The target is coenzyme PQQ synthesis protein D (PqqD) from Amycolatopsis cihanbeyliensis.

Target sequence: MTFHEHVTMTETDYGVVLLDLRSGQYFQLNPTAATVVRILRDGGDVAGAVDAVVGAFDVDRQRAEQDVTALLSDLRDSGVLAP

Starting nanobody binder, numbered sequentially along the chain: QVQLQESGGGLVQAGGSLRLSCAASGSDFIVLENGWYRQAPGKQRELLASIDSDGSINYADSVKDRFTISRDNAKNTVYLQINSLKPEDTAVYYCNSEGESYFYVGVVYWGQGTQVTVSS

A model of the two together, with the target as the first chain:
């Protein structure tokens, strides 16, 4: 799972920003989304992202799985993730 | 995704009043602030009034005593009562909504605008 070639990720003081260099669209991520995206940037998979969310936010695993799955679907629909 | 639709604009004589509405539809959005703006031809868009999630209200000095912002959370609608209208109030009036979605922060939605025309 990889970012589309025209999408960049920038760490900021308040979180993570994804910028689509072709369209100029940007997405300012909340802490949950930022955690998932960092794992994927570093070559992690969905299970690793779920583990990271569970560990960081003290949520049950079923909820984390739902959140991660929903985020990935949304990022793909937005053109952030490559098919 | 949220859509905002302004209504209530139109033609009115000087001294008259209008009530503008901004109806929000959509889901997965927590509103932190709503604002009303206007833009007259050849001018920059200006903030007129805002109301935050705690109910705190701010007005631009130019409209402070004539305009009133309010919100009906049950209807997901924000209002701007505009009284004692003058020809210089002629503009397109826009609402916006700033807040957070499930994964994103700092999200801003704008309406398409409603024309207000004040005749002398």
């Amino acid at each position: 799972m990889t970012f589309h070639e025209h999408v960049t990720m920038t760490e900021t003081d308040y979180g993570v920003v994804l910028l689509d260099l072709r369209s100029g669209q940007y997405f300012q991520l909340n802490p949950t989304a930022a955690t998932v995206v960092r794992i994927l940037r570093d070559g992690g998979d969905v299970a690793g992202a779920v583990d990271a969310v569970v560990g960081a936010f003290d949520v049950d695993r079923q909820r984390a799985e739902q959140d991660v799955t929903a985020l990935l679907s949304d990022l793909r629909d937005s053109g952030v993730l490559a098919p | 995704q949220v859509q905002l639709q302004e209504s209530g604009g139109g033609l009115v004589q000087a001294g008259g009043s209008l009530r503008l509405s901004c109806a929000a539809s959509g889901s997965d959005f927590i509103v932190l602030e709503n604002g009303w703006y206007r833009q007259a031809p050849g001018k920059q868009r200006e903030l007129l009034a805002s109301i935050d999630s705690d109910g705190s209200i701010n007005y631009a000095d130019s409209v402070k005593d004539r305009f009133t912002i309010s919100r009906d959370n049950a209807k997901n609608t924000v209002y701007l009562q505009i009284n004692s209208l003058k020809p210089e109030d002629t503009a397109v009036y826009y609402c916006n909504s700033e807040g957070e979605s499930y994964f994103y922060v700092g999200v801003v939605y704008w309406g398409q605008g409603t024309q207000v025309t004040v005749s002398s």

All structures and binding changes described here are computational predictions, not experimental observations.

## Mutant 1: Y102→R and V105→D

Both changes lie in the binder's CDR3 loop. Y102 hydrogen-bonds to the target's R63 and D67, while V105 rests against target Q28 and N30. With both changes, the binder is predicted to bind much more tightly than the starting design, and this mutant becomes the baseline.

R102 forms a salt bridge with D67, although it sits near the like-charged R63. D105 keeps valine's contacts, including a backbone hydrogen bond with Q28. Binder Q1 and Y104 now reach target D74, and G106 pairs with the Q28 backbone, while F103 loses target A33 and D67. The salt bridge plausibly helps, but neither change is tested alone.

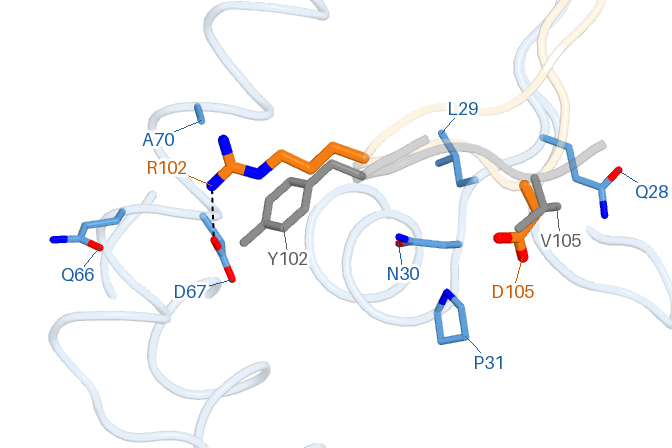
Y102→R and V105→D near target Q28, N30 and D67, with old side chains gray, new ones orange and target residues blue. Only one of the repeated predictions is pictured each time, with dashes for its possible hydrogen bonds; the text goes by what most predictions agree on, which may be fewer bonds.

## Mutant 2: V107→I and Y109→H

Further along CDR3, V107 packs against the target's F27, and Y109 grazes Q25 and F27. After these changes, the binder is expected to show a large loss in affinity, so the baseline stands.

I107 still meets F27, while H109 only brushes Q25. These small differences do not explain the size of the loss or reveal which change causes it.

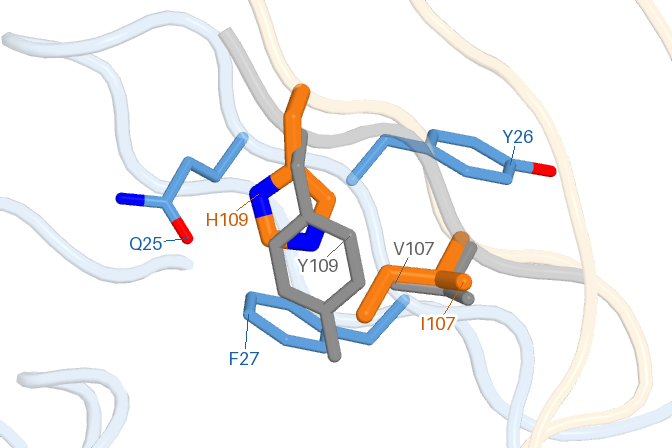
V107→I and Y109→H beside target Q25, Y26 and F27.

## Mutant 3: V107→N

The binder's V107, which lies against target F27, is now changed alone. The predicted effect on binding is strongly detrimental, and valine stays.

The model cannot place this binder reliably on the target. A polar amide is probably a poor substitute for a nonpolar side chain covering an aromatic ring.

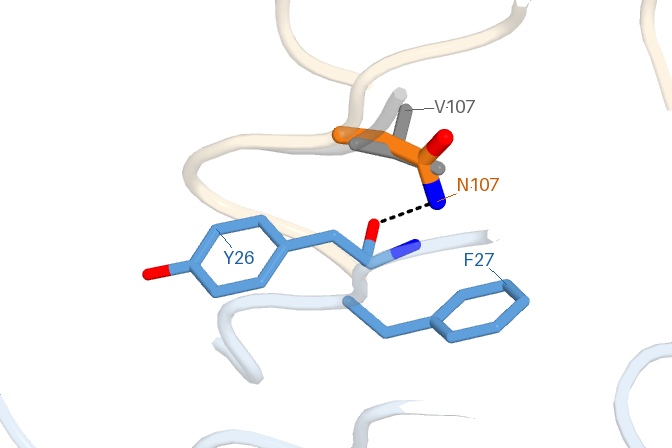
V107→N with target Y26 and F27.

## Mutant 4: Y104→E and Y109→N

The binder's Y104 packs against target F27, L29, D74 and L75 and hydrogen-bonds to D74, whereas Y109 lightly touches Q25 and F27. In this model, the two changes appear to leave the binder far worse at binding, and neither is kept.

No dependable binding arrangement emerges. Glutamate would bring a negative charge among hydrophobic residues and close to D74, a likely penalty, though N109 may also contribute.

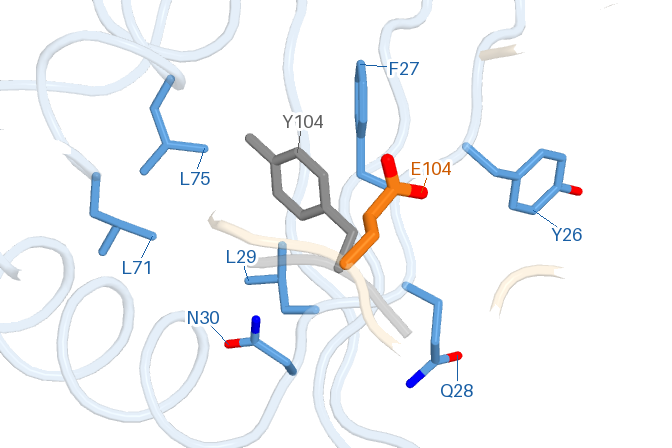
Y104→E, one of the two changes, with target F27, L29 and L75.

## Mutant 5: D105→N

The binder's D105 contacts target Q28 and N30 and pairs with the Q28 backbone. With its neutral counterpart asparagine, the binder is predicted to bind less tightly, so aspartate is retained.

N105 makes the same contacts, but binder V108 loses its backbone hydrogen bond with target Y26, and W110 leaves G24. Aspartate may help position the rest of the loop, although the local contacts do not show why its charge would matter.

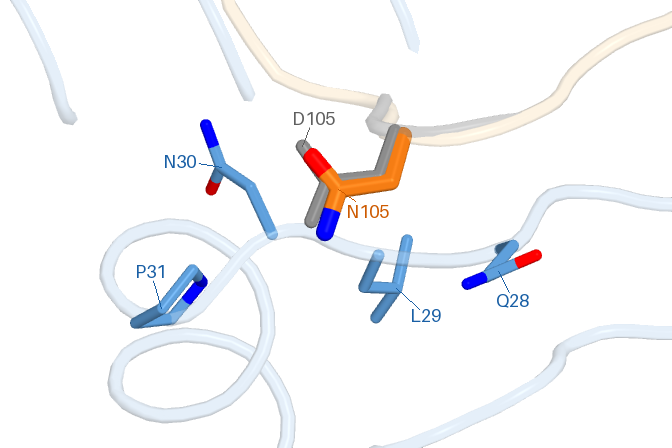
D105→N beside target Q28, L29, N30 and P31.

## Mutant 6: R102→H and Y109→F

The binder's R102 forms the salt bridge with target D67, and Y109 skims Q25 and F27. After these changes, the computed affinity falls below that of the baseline, which is kept.

H102 preserves a backbone hydrogen bond to target N30 but loses the salt bridge, and F109 packs against Q25. Histidine is shorter than arginine and mostly uncharged, making it a plausible cause, but its effect cannot be separated from that of F109.

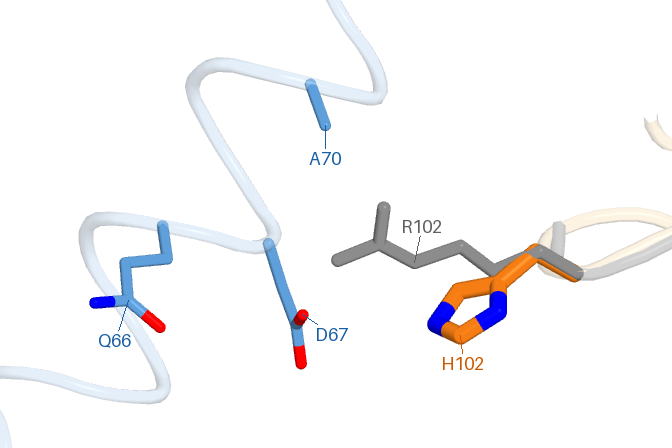
R102→H, one of the two changes, near target Q66, D67 and A70.

## Mutant 7: V108→I

In CDR3, V108 lies against the target's Y26 and shares a backbone hydrogen bond with it. The modelled effect of this change on binding is favorable, and the mutant becomes the baseline.

I108 maintains both interactions and gains no new partner. Its extra carbon may cover the tyrosine ring more fully, while its branched shape, like valine's, suits an extended backbone.

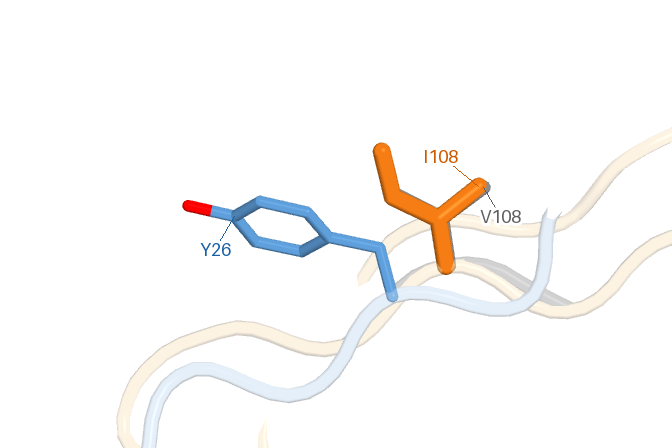
V108→I against target Y26.

## Mutant 8: F103→R

The binder's F103 pairs with the backbone of target N30 and packs against A70, L71 and D74 on a target helix. In this model, arginine appears to leave the binder worse at binding, and it is not adopted.

R103 holds the backbone bond and the L71 contact but loses A70 and D74. Despite the acidic residues nearby, it forms no salt bridge. A flat, nonpolar ring seems to fit this surface better than a flexible, charged chain.

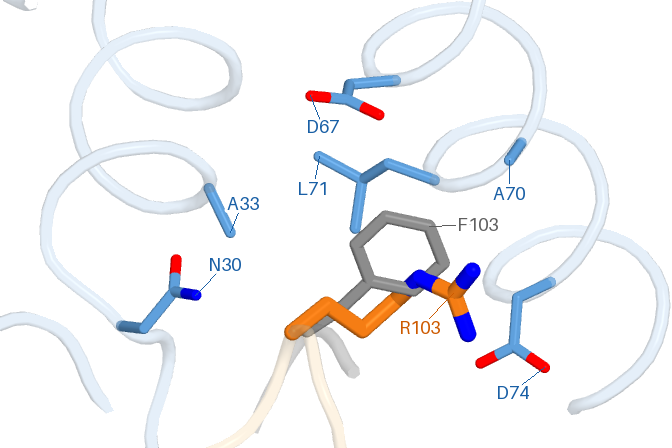
F103→R among target N30, D67, A70, L71 and D74.

## Mutant 9: Y104→D

The binder's Y104, which contacts target F27, L29 and L75 and hydrogen-bonds to D74, is changed on its own. With aspartate, the binder is predicted to bind far less tightly, so tyrosine remains.

The placement of the binder becomes uncertain, showing that a change at 104 alone can unsettle the modelled complex. Aspartate is probably too short and polar for this hydrophobic patch, and it may repel D74.

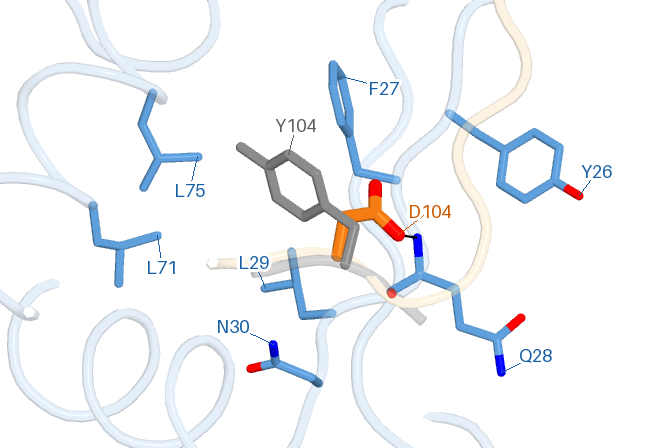
Y104→D with target F27, L29, L71 and L75.

## Mutant 10: R102→I

This change replaces only the binder's R102, the salt-bridge partner of target D67. After it, the binder is expected to lose much of its affinity, and the baseline is unchanged.

I102 retains the backbone bond to target N30 but cannot pair with D67. Neither relief from the nearby positive R63 nor new packing of binder Q1 on target D74 compensates. This supports the inference that a long, positive side chain is valuable here.

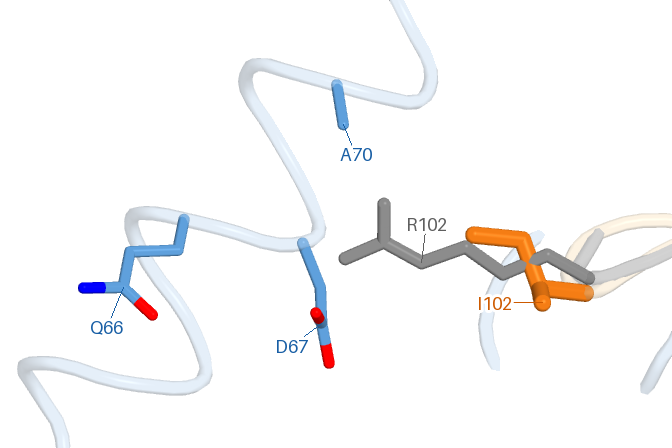
R102→I near target Q66, D67 and A70.

## Mutant 11: Y104→Q and I108→E

The binder's Y104 contacts target F27, L29, D74 and L75, and I108 rests on Y26. The computed effect of changing both is severely detrimental, and the mutant is set aside.

The model finds no trustworthy pose. Both changes put polar groups where nonpolar surface had packed, so either could be responsible. Glutamine is neutral, which hints that losing the ring at 104 matters even without an added negative charge there, but E108 clouds that reading.

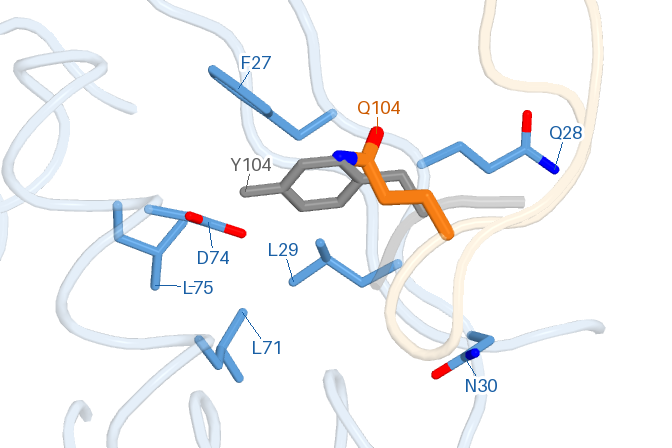
Y104→Q, one of the two changes, with target F27, L29, D74 and L75.

## Mutant 12: D105→G and Y109→R

The binder's D105 sits against target Q28 and N30, while Y109 makes only glancing contact with Q25 and F27. In this model, the pair appears to leave the binder much worse at binding, and neither change is carried forward.

G105 keeps only the backbone bond with Q28. R109 hydrogen-bonds to target Q25 and S78 and packs on Q25 and F27, but binder V107 loses F27 and W110 loses its bond to the G24 backbone. Glycine may loosen the loop, or arginine may displace its neighbors. Either way, the added hydrogen bonds are not enough.

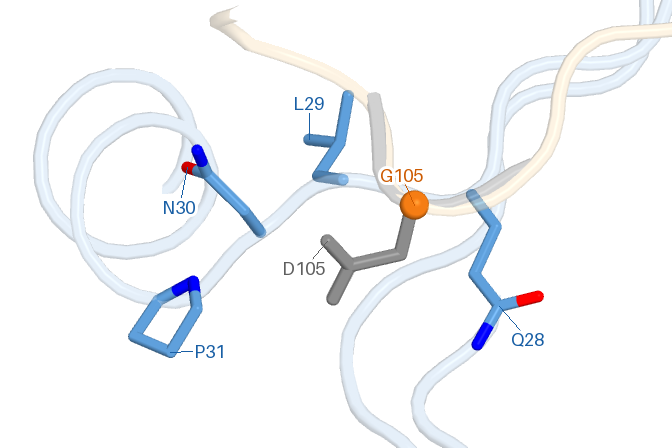
D105→G, one of the two changes, beside target Q28, L29, N30 and P31.

## Mutant 13: Y109→S

The binder's Y109, in light contact with target Q25 and F27, is changed alone. With serine, the binder is predicted to bind less tightly, and the baseline holds.

S109 just reaches Q25 and misses F27. Binder Q1 shifts from target D77 to S78, and F103 loses D74. The tyrosine ring may therefore support the surrounding interface more than its sparse contacts suggest.

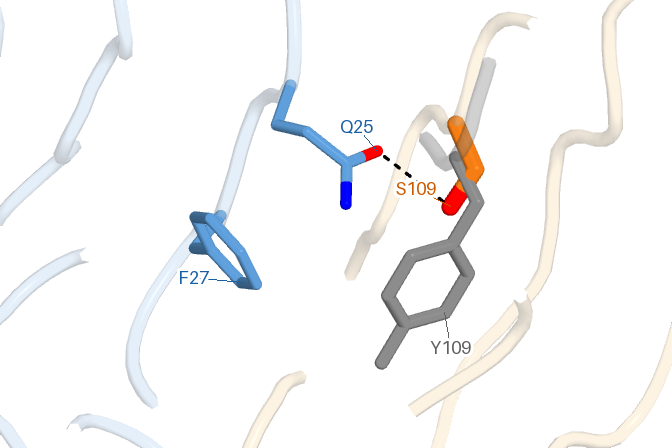
Y109→S beside target Q25 and F27.

## Mutant 14: F103→I

The ring of the binder's F103 lies against target A70, L71 and D74. After the change to isoleucine, the binder is expected to show a large drop in affinity, so phenylalanine is kept.

I103 preserves the backbone bond with target N30 and packs on D67, A70 and L71, but not D74. Binder Y104 trades target L75 for L71, Y109 gains a hydrogen bond to D74, and Q1 and W110 lose theirs to D74 and G24, respectively. Hydrophobicity alone seems insufficient, and the ring's shape may set how neighboring residues sit.

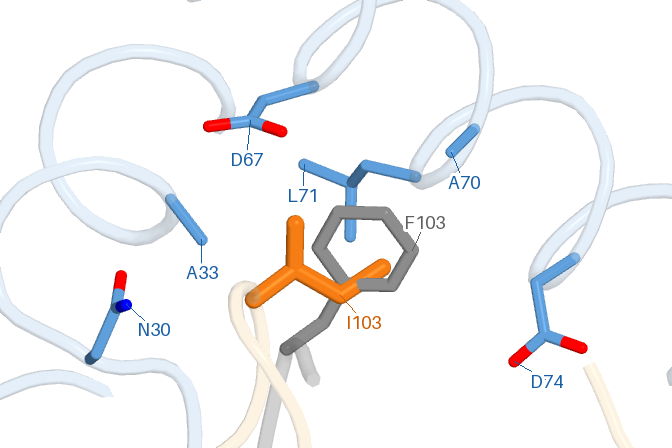
F103→I among target N30, D67, A70, L71 and D74.

## Mutant 15: G106→H

In CDR3, G106 has no side chain and meets the target only through backbone hydrogen bonding with Q28. The predicted effect of histidine is favorable, and this mutant becomes the baseline.

H106 preserves that bonding and adds packing against target Y26 and Q28, although binder D105 no longer packs on Q28. The ring probably covers surface that glycine left vacant, and replacing glycine may also stiffen the loop.

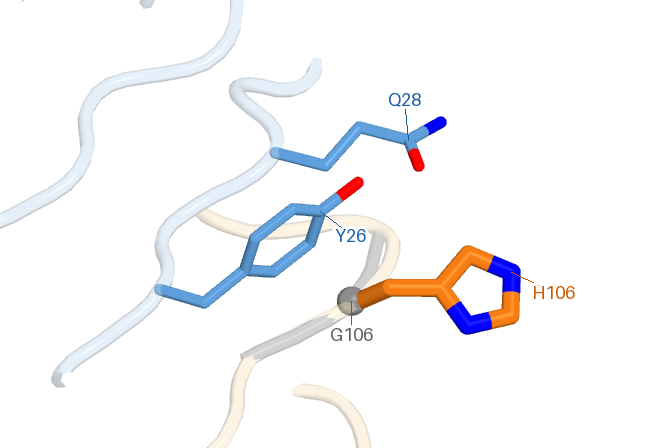
G106→H beside target Y26 and Q28.

## Mutant 16: Y104→W

The binder's Y104 combines packing on target F27, L29, D74 and L75 with a hydrogen bond to D74. In this model, tryptophan appears to leave the binder worse at binding, and the baseline is retained.

W104 keeps F27, L29 and L75 and adds L71, but loses all contact with D74. Binder F103 regains target A33 and D67, and D105 regains Q28. The milder loss than with aspartate suggests that an aromatic ring meets part of the need, with tyrosine's size and hydroxyl providing the better fit.

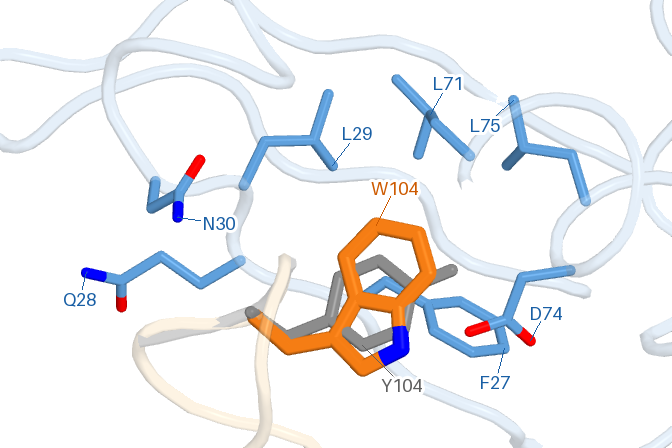
Y104→W among target F27, L29, L71, D74 and L75.

## What the predictions favor

The best design is mutant 15, which carries Y102→R, V105→D, G106→H and V108→I. Its interface is modelled with confidence, and it is predicted to bind much more tightly than the starting nanobody.

Final sequence: QVQLQESGGGLVQAGGSLRLSCAASGSDFIVLENGWYRQAPGKQRELLASIDSDGSINYADSVKDRFTISRDNAKNTVYLQINSLKPEDTAVYYCNSEGESRFYDHVIYWGQGTQVTVSS

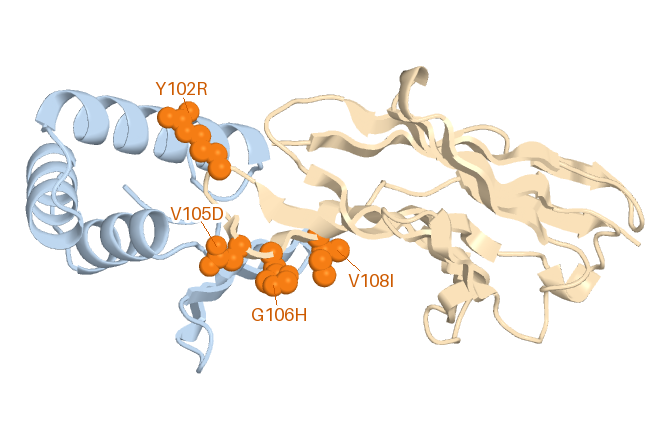
The final complex, with the target pale blue, the binder pale orange and the side chains that differ from the start shown as orange spheres.

The predictions favor a CDR3 that runs along the target's strand, with binder residues 103, 105, 106 and 108 pairing through their backbones with target N30, Q28 and Y26. Framework residues Q1 and W110 add contacts near target D74 and Q25, respectively.

On the helical side, the preferred binder residues are arginine at 102 to pair with target D67, phenylalanine at 103 to cover A70 and L71, and tyrosine at 104 to pack on F27, L29 and L75 while hydrogen-bonding to D74. Along the strand, the model prefers aspartate at 105, for reasons that remain unclear, histidine at 106 and isoleucine at 108 against target Y26, and valine at 107 and tyrosine at 109 against F27.

The predictions argue against giving up the salt bridge at 102, replacing the rings at 103, 104 or 109, neutralizing 105, or making 107 polar. An acidic residue at 104 is especially disfavored. Extra bulk appears useful beside target Y26, provided the backbone pairing survives, but the larger ring tried at 104 does not help.